# Substitutions in a minibinder against an Enterococcus DUF5082 protein

The surface covered by this minibinder was a long, mostly helical face of a DUF5082 domain-containing protein from Enterococcus. Leucines, isoleucines, alanines and aromatic residues ran along it, interspersed with charged and polar side chains. The 70-residue binder laid two helices against this face.

Target sequence: MSEEKKKDSLDEMIMLNRELQTVTDELDKNKKQIEKLEEADDITQQIYKENTDILDELAYYWKGDKANRFLYTAYEENEYDHKRAMNALDKAQYELEQEQKSLVKKEENLVDKQIKLRQESS

Starting binder sequence: MEELTDDEAEKIFDKSFEKQVKKLAEAFDELLGGFPKTIQELFEEIIERFFGLFLRARRILRRLRRRRRR

The two are predicted to dock like this:
């Protein structure tokens, strides 16, 4: 192997190792993001349930035309916003999972390139 | 049977809902900086809609009070 090809092969291995480390770090970050998104999901569910509990308390103790008009609208809007919030969280979950799949494929490709480069250099 | 007046019910709603808006905003503020921009926008939408729900509910209560002032 000529001196120029040895230098090119070494430079390529160094670059592959850097790229692989970057992908590994991105996968770790992605895993932590998914865990934090699960926390956000739990908090959102809890808050909307607490809102419903408050409305139920008002419905039991608060009577009259004003109460009826307010509560009907409040229940409807709370449920609508709850569904939209959960849809947004589901979309975020899907995006993080798609990123995870992409990063896994990138990692596999880089590992394959390292193996082939080492075989050629041996 | 214990009944709430309009003023008492409105105070209960305002206090509870304001507490929940603050709780949501604080929880998501801790989370926002670690995500891609597209996901940050989804979190911001959740916060904005929840705060908007509060403001819309208060506007309804104000409108109903004004009707009774005839």

All structures were computer models, and all effects on binding were predicted from them rather than measured. Each trial made substitutions in the template, meaning the best design so far, and was compared with it.

## Trial 1: glutamine 20 to asparagine

Scoring of glutamine 20 to asparagine placed its predicted binding about level with the template's. In the binder's first helix, Gln20 had rested against target Glu50 and hydrogen-bonded to it. The shorter Asn20 instead touched target Ile47 and bonded to Asn51. One polar contact apparently made up for another, and the template kept its glutamine.

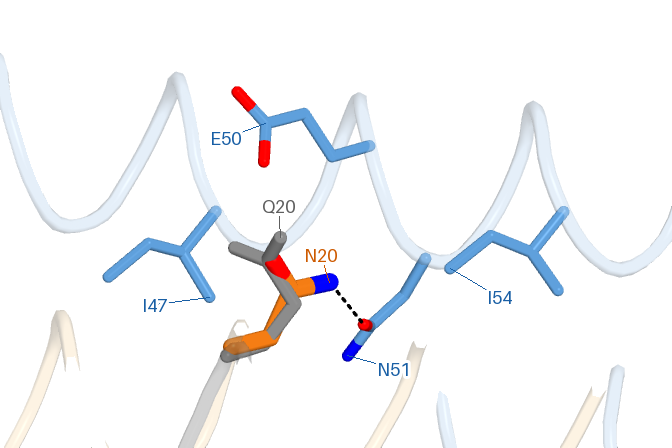
Glutamine 20 (gray, old) to asparagine (orange, new), with target Ile47, Glu50, Asn51 and Ile54 in blue. These views use one predicted model apiece and draw its polar contacts as dashes; the discussion ignores those that don't recur across predictions.

## Trial 2: glutamate 3 to glutamine and arginine 56 to alanine

Predicted binding after glutamate 3 to glutamine and arginine 56 to alanine was worse than the template's. Binder Glu3 had leaned on target Lys63, whereas Gln3 only grazed that residue and Tyr61. In the second helix, Arg56 had formed salt bridges with target Glu77 and Asp81, while Ala56 made no lasting contact. Losing those charge pairs was a plausible cause, although the trial did not separate the substitutions. Neither was kept.

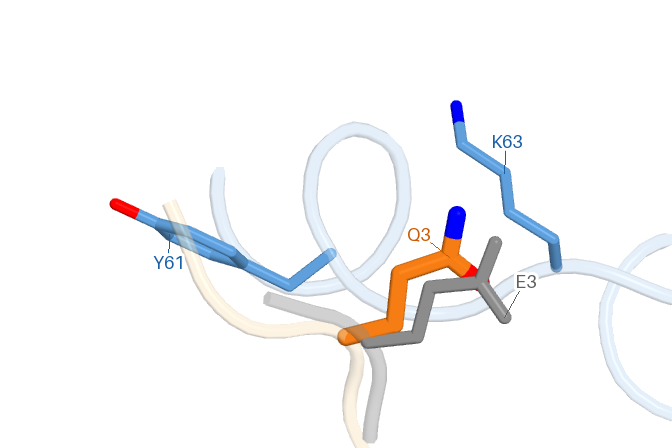
Glutamate 3 to glutamine, beside target Tyr61 and Lys63.

## Trial 3: glutamate 3 to serine

Glutamate 3 to serine was flagged as making little difference to predicted affinity. Ser3, in the binder's opening loop, gave up the contact with target Lys63 and only brushed Tyr61. Binder Thr38 also lost its hydrogen bond to target Glu95. This tolerance at position 3 suggested, without proving it, that the previous loss arose at position 56. The template was unchanged.

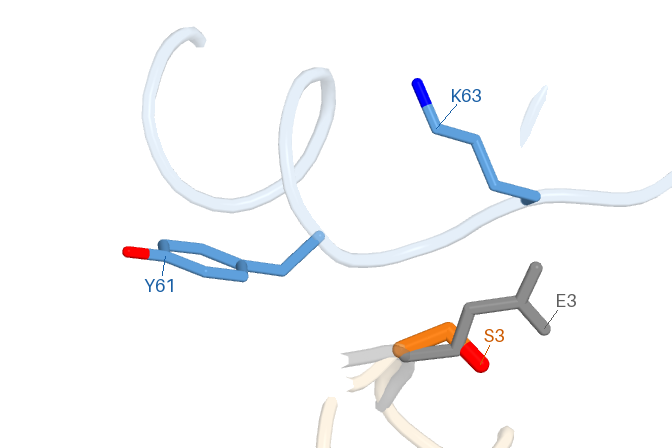
Glutamate 3 to serine, beside target Tyr61 and Lys63.

## Trial 4: glutamate 10 to arginine and leucine 61 to alanine

Once glutamate 10 was changed to arginine and leucine 61 to alanine, the binder was predicted to bind far more loosely. Binder Glu10 had formed a salt bridge with target Lys66, and binder Leu61 had pressed against target Phe70. The variant could not be placed reliably, so its contacts were unknown. Charge repulsion, lost hydrophobic packing or both could have been responsible, and the pair was dropped.

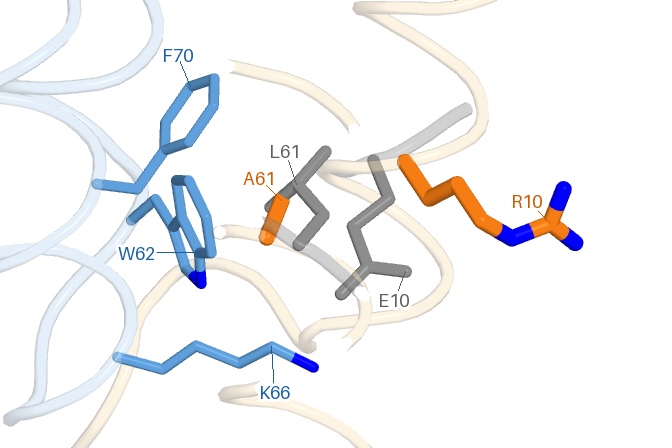
Leucine 61 to alanine and glutamate 10 to arginine, overlaid on the earlier design's pose with target Trp62, Lys66 and Phe70.

## Trial 5: glutamate 2 to isoleucine and phenylalanine 13 to valine

The variant with glutamate 2 to isoleucine and phenylalanine 13 to valine was expected to bind far worse. Binder Glu2 had scarcely reached target Tyr61, but Phe13 had nestled among target Leu55, Leu58 and Phe70. No dependable arrangement emerged for the variant. Valine may have been too small to span that hydrophobic patch, though an effect of Ile2 could not be excluded. Both were discarded.

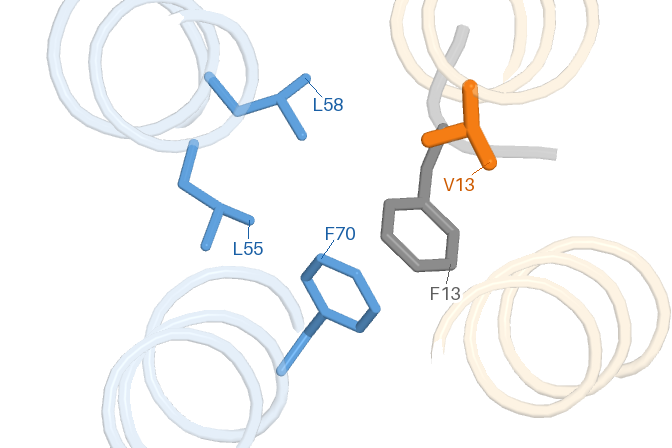
Phenylalanine 13 to valine, with target Leu55, Leu58 and Phe70.

## Trial 6: glutamine 20 to arginine and arginine 67 to tyrosine

Scoring put glutamine 20 to arginine with arginine 67 to tyrosine far below the template in predicted binding. Binder Arg20 lay against target Ile47, Glu50 and Asn51, with its hydrogen bond going to Asn51 instead of Glu50. Binder Tyr67 reached target Lys66, where the arginine had held no stable contact, and binder Leu64 lost touch with target Arg69. These changes did not explain so large a drop. The template stood.

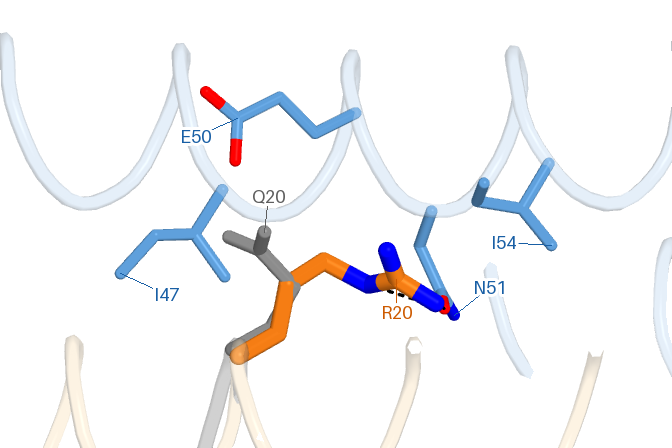
Glutamine 20 to arginine, with target Ile47, Glu50, Asn51 and Ile54.

## Trial 7: phenylalanine 43 to tyrosine

Phenylalanine 43 to tyrosine was flagged for a large predicted loss of affinity. Binder Phe43 had sat against target Leu37 and Leu89, while the variant's position on the target was uncertain. Tyrosine adds only a hydroxyl, but burying one among leucines requires room and costs its hydrogen bonds to water. That was a likely reason for the result, and phenylalanine stayed.

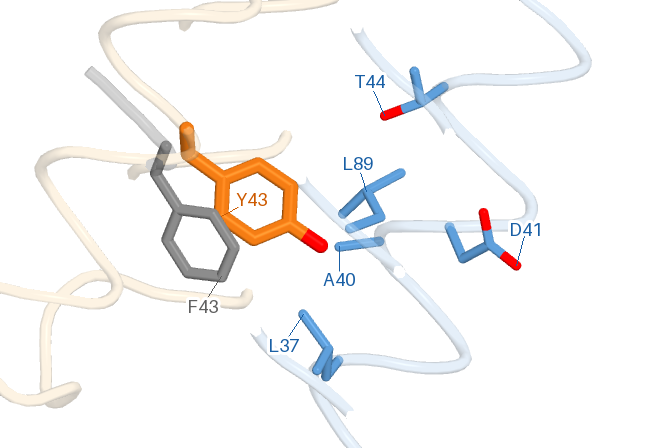
Phenylalanine 43 to tyrosine, with target Leu37, Ala40, Asp41, Thr44 and Leu89.

## Trial 8: leucine 53 to valine

With leucine 53 changed to valine, the binder was expected to hold the target much more loosely. Binder Leu53 had lain against target Glu77, and the variant gave no trustworthy model of the complex. Valine is shorter and branches next to the backbone, which suits helices less well, so either reach or helix stability may have suffered. Leucine was retained.

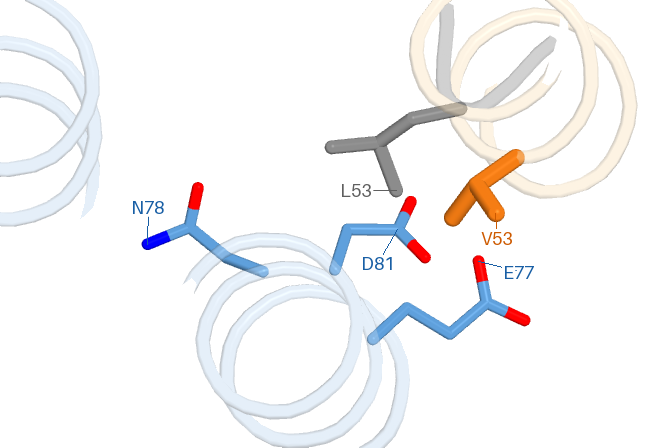
Leucine 53 to valine, overlaid on the earlier design's pose with target Glu77, Asn78 and Asp81.

## Trial 9: isoleucine 39 to threonine

The isoleucine 39 to threonine variant bound far worse, according to the prediction. Binder Ile39 had fitted against target Ala92, Glu95 and Leu96, but the contacts of Thr39 could not be established. Threonine has similar branching but is smaller and polar, which probably suited this largely nonpolar spot poorly. It was not carried forward.

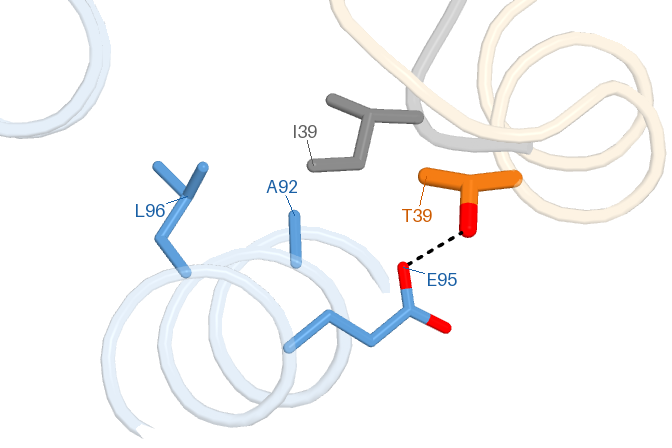
Isoleucine 39 to threonine, with target Ala92, Glu95 and Leu96.

## Trial 10: leucine 42 to tyrosine

Scoring of leucine 42 to tyrosine placed it above the template in predicted binding. Binder Tyr42 preserved the leucine's contacts with target Ala88, Lys91 and Ala92, and added both packing and a hydrogen bond with Glu95. In contrast to position 43, this site lay beside charged side chains, where the ring could apparently cover nonpolar surface while its hydroxyl found a partner. This variant became the template.

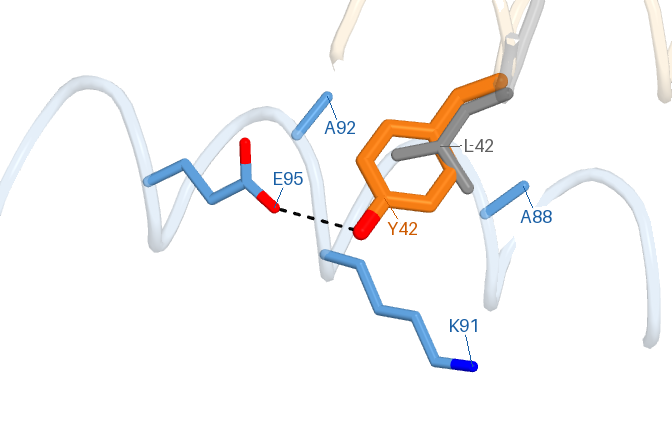
Leucine 42 to tyrosine, with target Ala88, Lys91, Ala92 and Glu95.

## Trial 11: phenylalanine 17 to tryptophan

Computed binding after phenylalanine 17 to tryptophan was on par with the template's. Binder Phe17 had no persistent contact in this template, whereas Trp17 reached target Asn51, Ile54 and Leu55. Binder Gln20 gained hydrogen bonds to target Asn51 and the Ile47 backbone but stopped packing against Glu50. The added contacts brought no clear benefit, and phenylalanine remained.

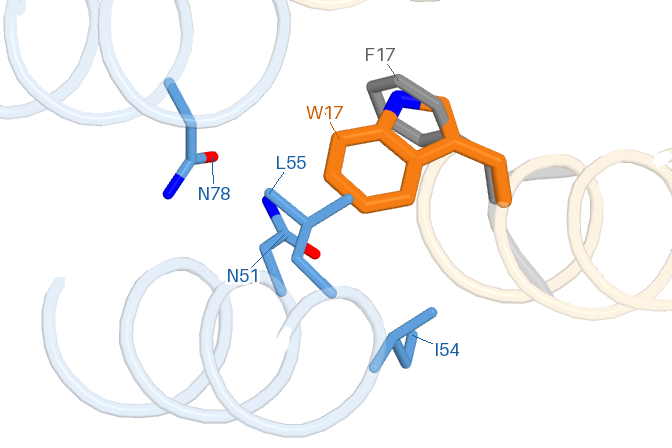
Phenylalanine 17 to tryptophan, with target Asn51, Ile54, Leu55 and Asn78.

## Trial 12: leucine 31 to isoleucine and glutamate 45 to aspartate

Leucine 31 to isoleucine with glutamate 45 to aspartate was flagged as a predicted affinity gain. Binder Ile31 still touched target Ala40 but no longer Lys36, and Asp45 lacked the glutamate's salt bridge to target Arg84. Elsewhere, binder Phe17 settled against target Asn51 and Ile54, while binder Asp6, Phe13 and Gln20 lost interactions with target Lys66, Leu55 and Glu50, respectively.

The contacts offered no clear explanation, and neither substitution could be credited alone. Both entered the template, joining Tyr42.

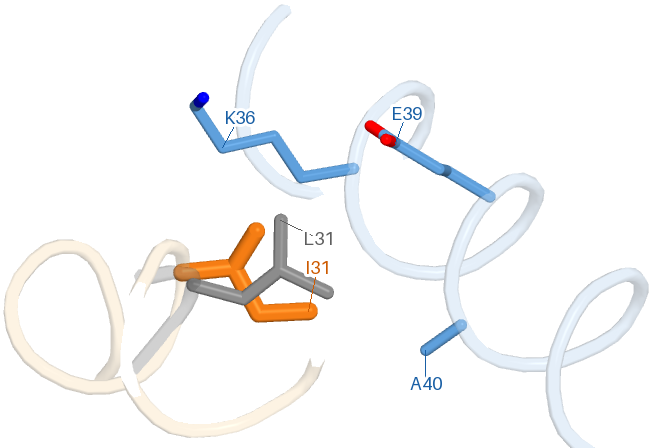
Leucine 31 to isoleucine, with target Lys36, Glu39 and Ala40.

## Trial 13: glutamate 3 to glutamine and leucine 24 to histidine

Once glutamate 3 was changed to glutamine and leucine 24 to histidine, modelled binding was far looser. Binder Gln3 again only skimmed target Tyr61 and Lys63. Binder His24 kept the leucine's contact with target Ile47 and hydrogen-bonded to Glu50. Among other shifts, binder Ala27 parted from target Ile43, and binder Arg49 gained a salt bridge to target Asp81. A polar ring may have fitted badly beside the target's isoleucines despite the new bonds, though histidine was not tested alone. Neither substitution was kept.

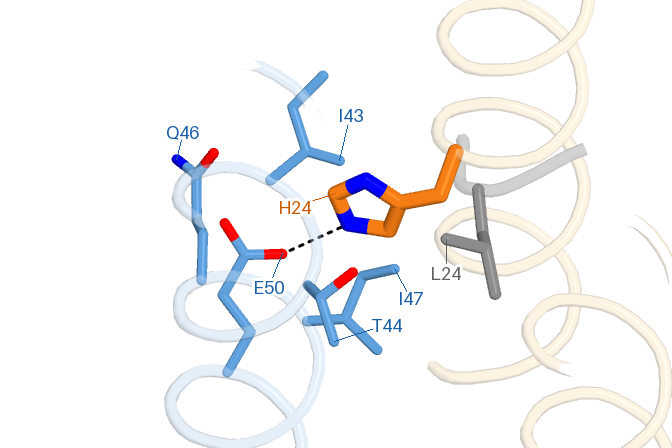
Leucine 24 to histidine, with target Ile43, Thr44, Gln46, Ile47 and Glu50.

## Trial 14: phenylalanine 17 to methionine and arginine 49 to proline

The variant with phenylalanine 17 to methionine and arginine 49 to proline was predicted to bind worse. Binder Phe17 by now touched target Asn51, Ile54 and Leu55, of which Met17 retained only Ile54. Binder Arg49 had lain against the similarly charged target Arg84, while Pro49 touched both that residue and Asp81. Proline tends to disrupt helices, so backbone strain or reduced packing at position 17 may have outweighed any relief from repulsion. The template was unchanged.

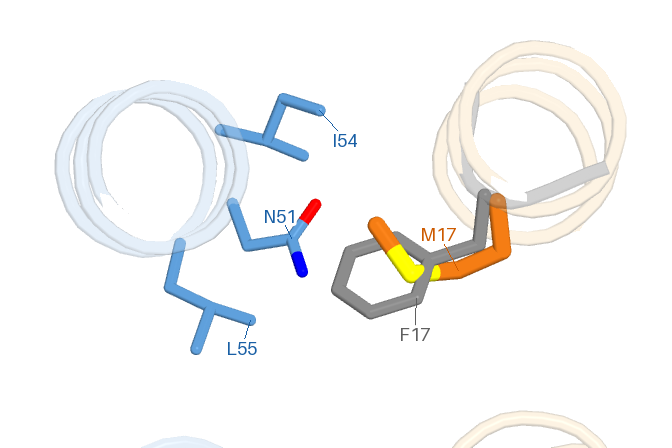
Phenylalanine 17 to methionine, with target Asn51, Ile54 and Leu55.

## Trial 15: phenylalanine 50 to glutamate

Scoring left phenylalanine 50 to glutamate roughly level with the template in predicted binding. Binder Phe50 had covered target Ile47, Tyr48 and Asn51, whereas the glutamate only hydrogen-bonded to Asn51. Binder Thr38 lost its bond to target Glu95, but binder Phe13, Phe28 and Leu53 gained contacts with target Leu55, Ile43 and Asn78, respectively, which may have compensated. The ring appeared dispensable, although the template kept it.

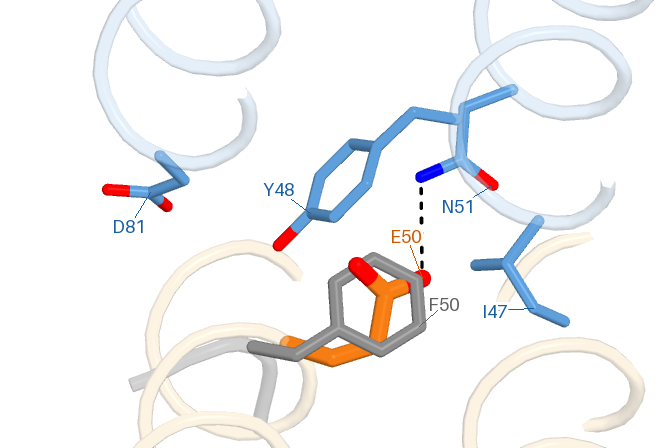
Phenylalanine 50 to glutamate, with target Ile47, Tyr48, Asn51 and Asp81.

## Trial 16: glutamate 3 to alanine and tyrosine 42 to histidine

Expected binding after glutamate 3 to alanine and tyrosine 42 to histidine was worse than the template's. Binder Ala3 lost the contact with target Lys63 and hardly met Tyr61. Binder His42 still bonded to target Glu95 and touched Lys91 and Ala92, but no longer Ala88. Because position 3 had tolerated serine, the smaller ring was the likelier cause, hinting that tyrosine's packing mattered alongside its hydrogen bond. Both substitutions were dropped.

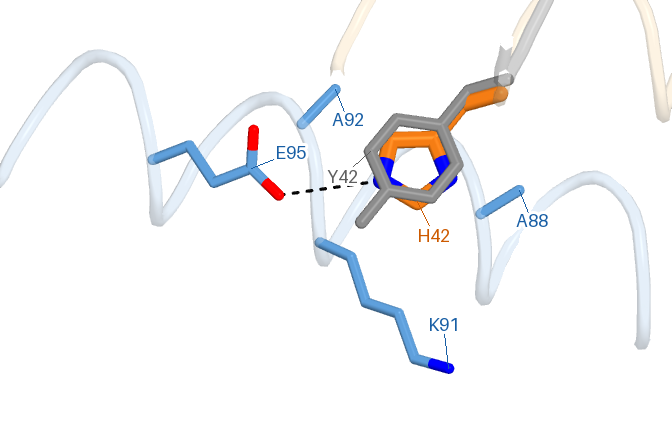
Tyrosine 42 to histidine, with target Ala88, Lys91, Ala92 and Glu95.

## Trial 17: arginine 49 to asparagine

Arginine 49 to asparagine was flagged as a gain in computed affinity. Binder Asn49 maintained contact with target Arg84 without the arginine's positive charge. Reduced repulsion was a reasonable explanation, although binder Arg56 now came near the same target residue. Unlike the proline tried earlier, asparagine also retains the backbone hydrogen that a helix needs. The substitution was kept.

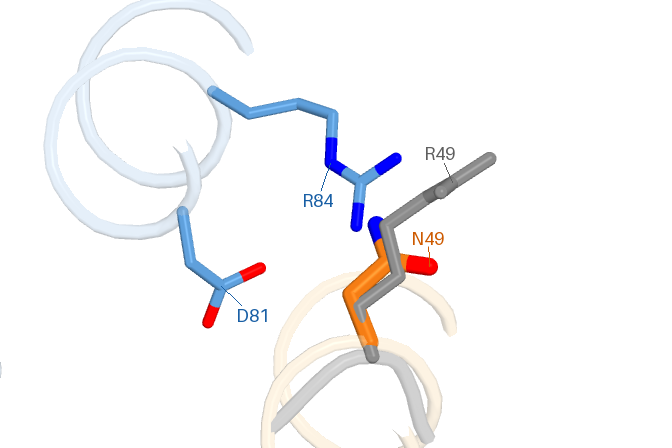
Arginine 49 to asparagine, with target Asp81 and Arg84.

## The final design

The best design combined leucine 31 to isoleucine, leucine 42 to tyrosine, glutamate 45 to aspartate and arginine 49 to asparagine. It was predicted to bind far better than the starting design, and its interface was modelled with confidence.

Final binder sequence: MEELTDDEAEKIFDKSFEKQVKKLAEAFDEILGGFPKTIQEYFEDIIENFFGLFLRARRILRRLRRRRRR

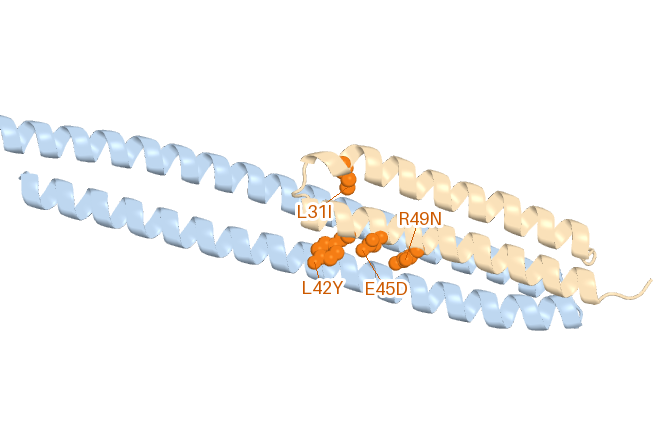
The whole final complex, with the target pale blue, the binder pale orange and side chains that differ from the start as orange spheres.

## What this target wanted from a binder

The predictions favored well-fitted hydrophobic side chains along both binder helices. The clearest cases were Ile39 against target Ala92 and Leu96, Phe43 against target Leu37 and Leu89, and Leu53 beside target Glu77, where even modest substitutions caused large predicted losses. Paired substitutions gave less direct support for keeping binder Phe13, Leu24 and Leu61, an aromatic ring at position 17, and the salt bridges from binder Glu10 and Arg56 to target Lys66 and Glu77.

Near the target's charged residues, the predictions favored a tyrosine at binder position 42, spanning target Ala88 to Glu95, and a neutral asparagine at position 49, facing target Arg84. Binder Ile31 and Asp45 were supported only as a pair. Positions 3, 17, 20 and 50 tolerated serine, tryptophan, asparagine and glutamate, respectively, without clear gain.

The changes to avoid, on these predictions, were a hydroxyl at binder position 39 or 43, valine at 53, a positive charge at 49 and, more tentatively, proline within the second helix.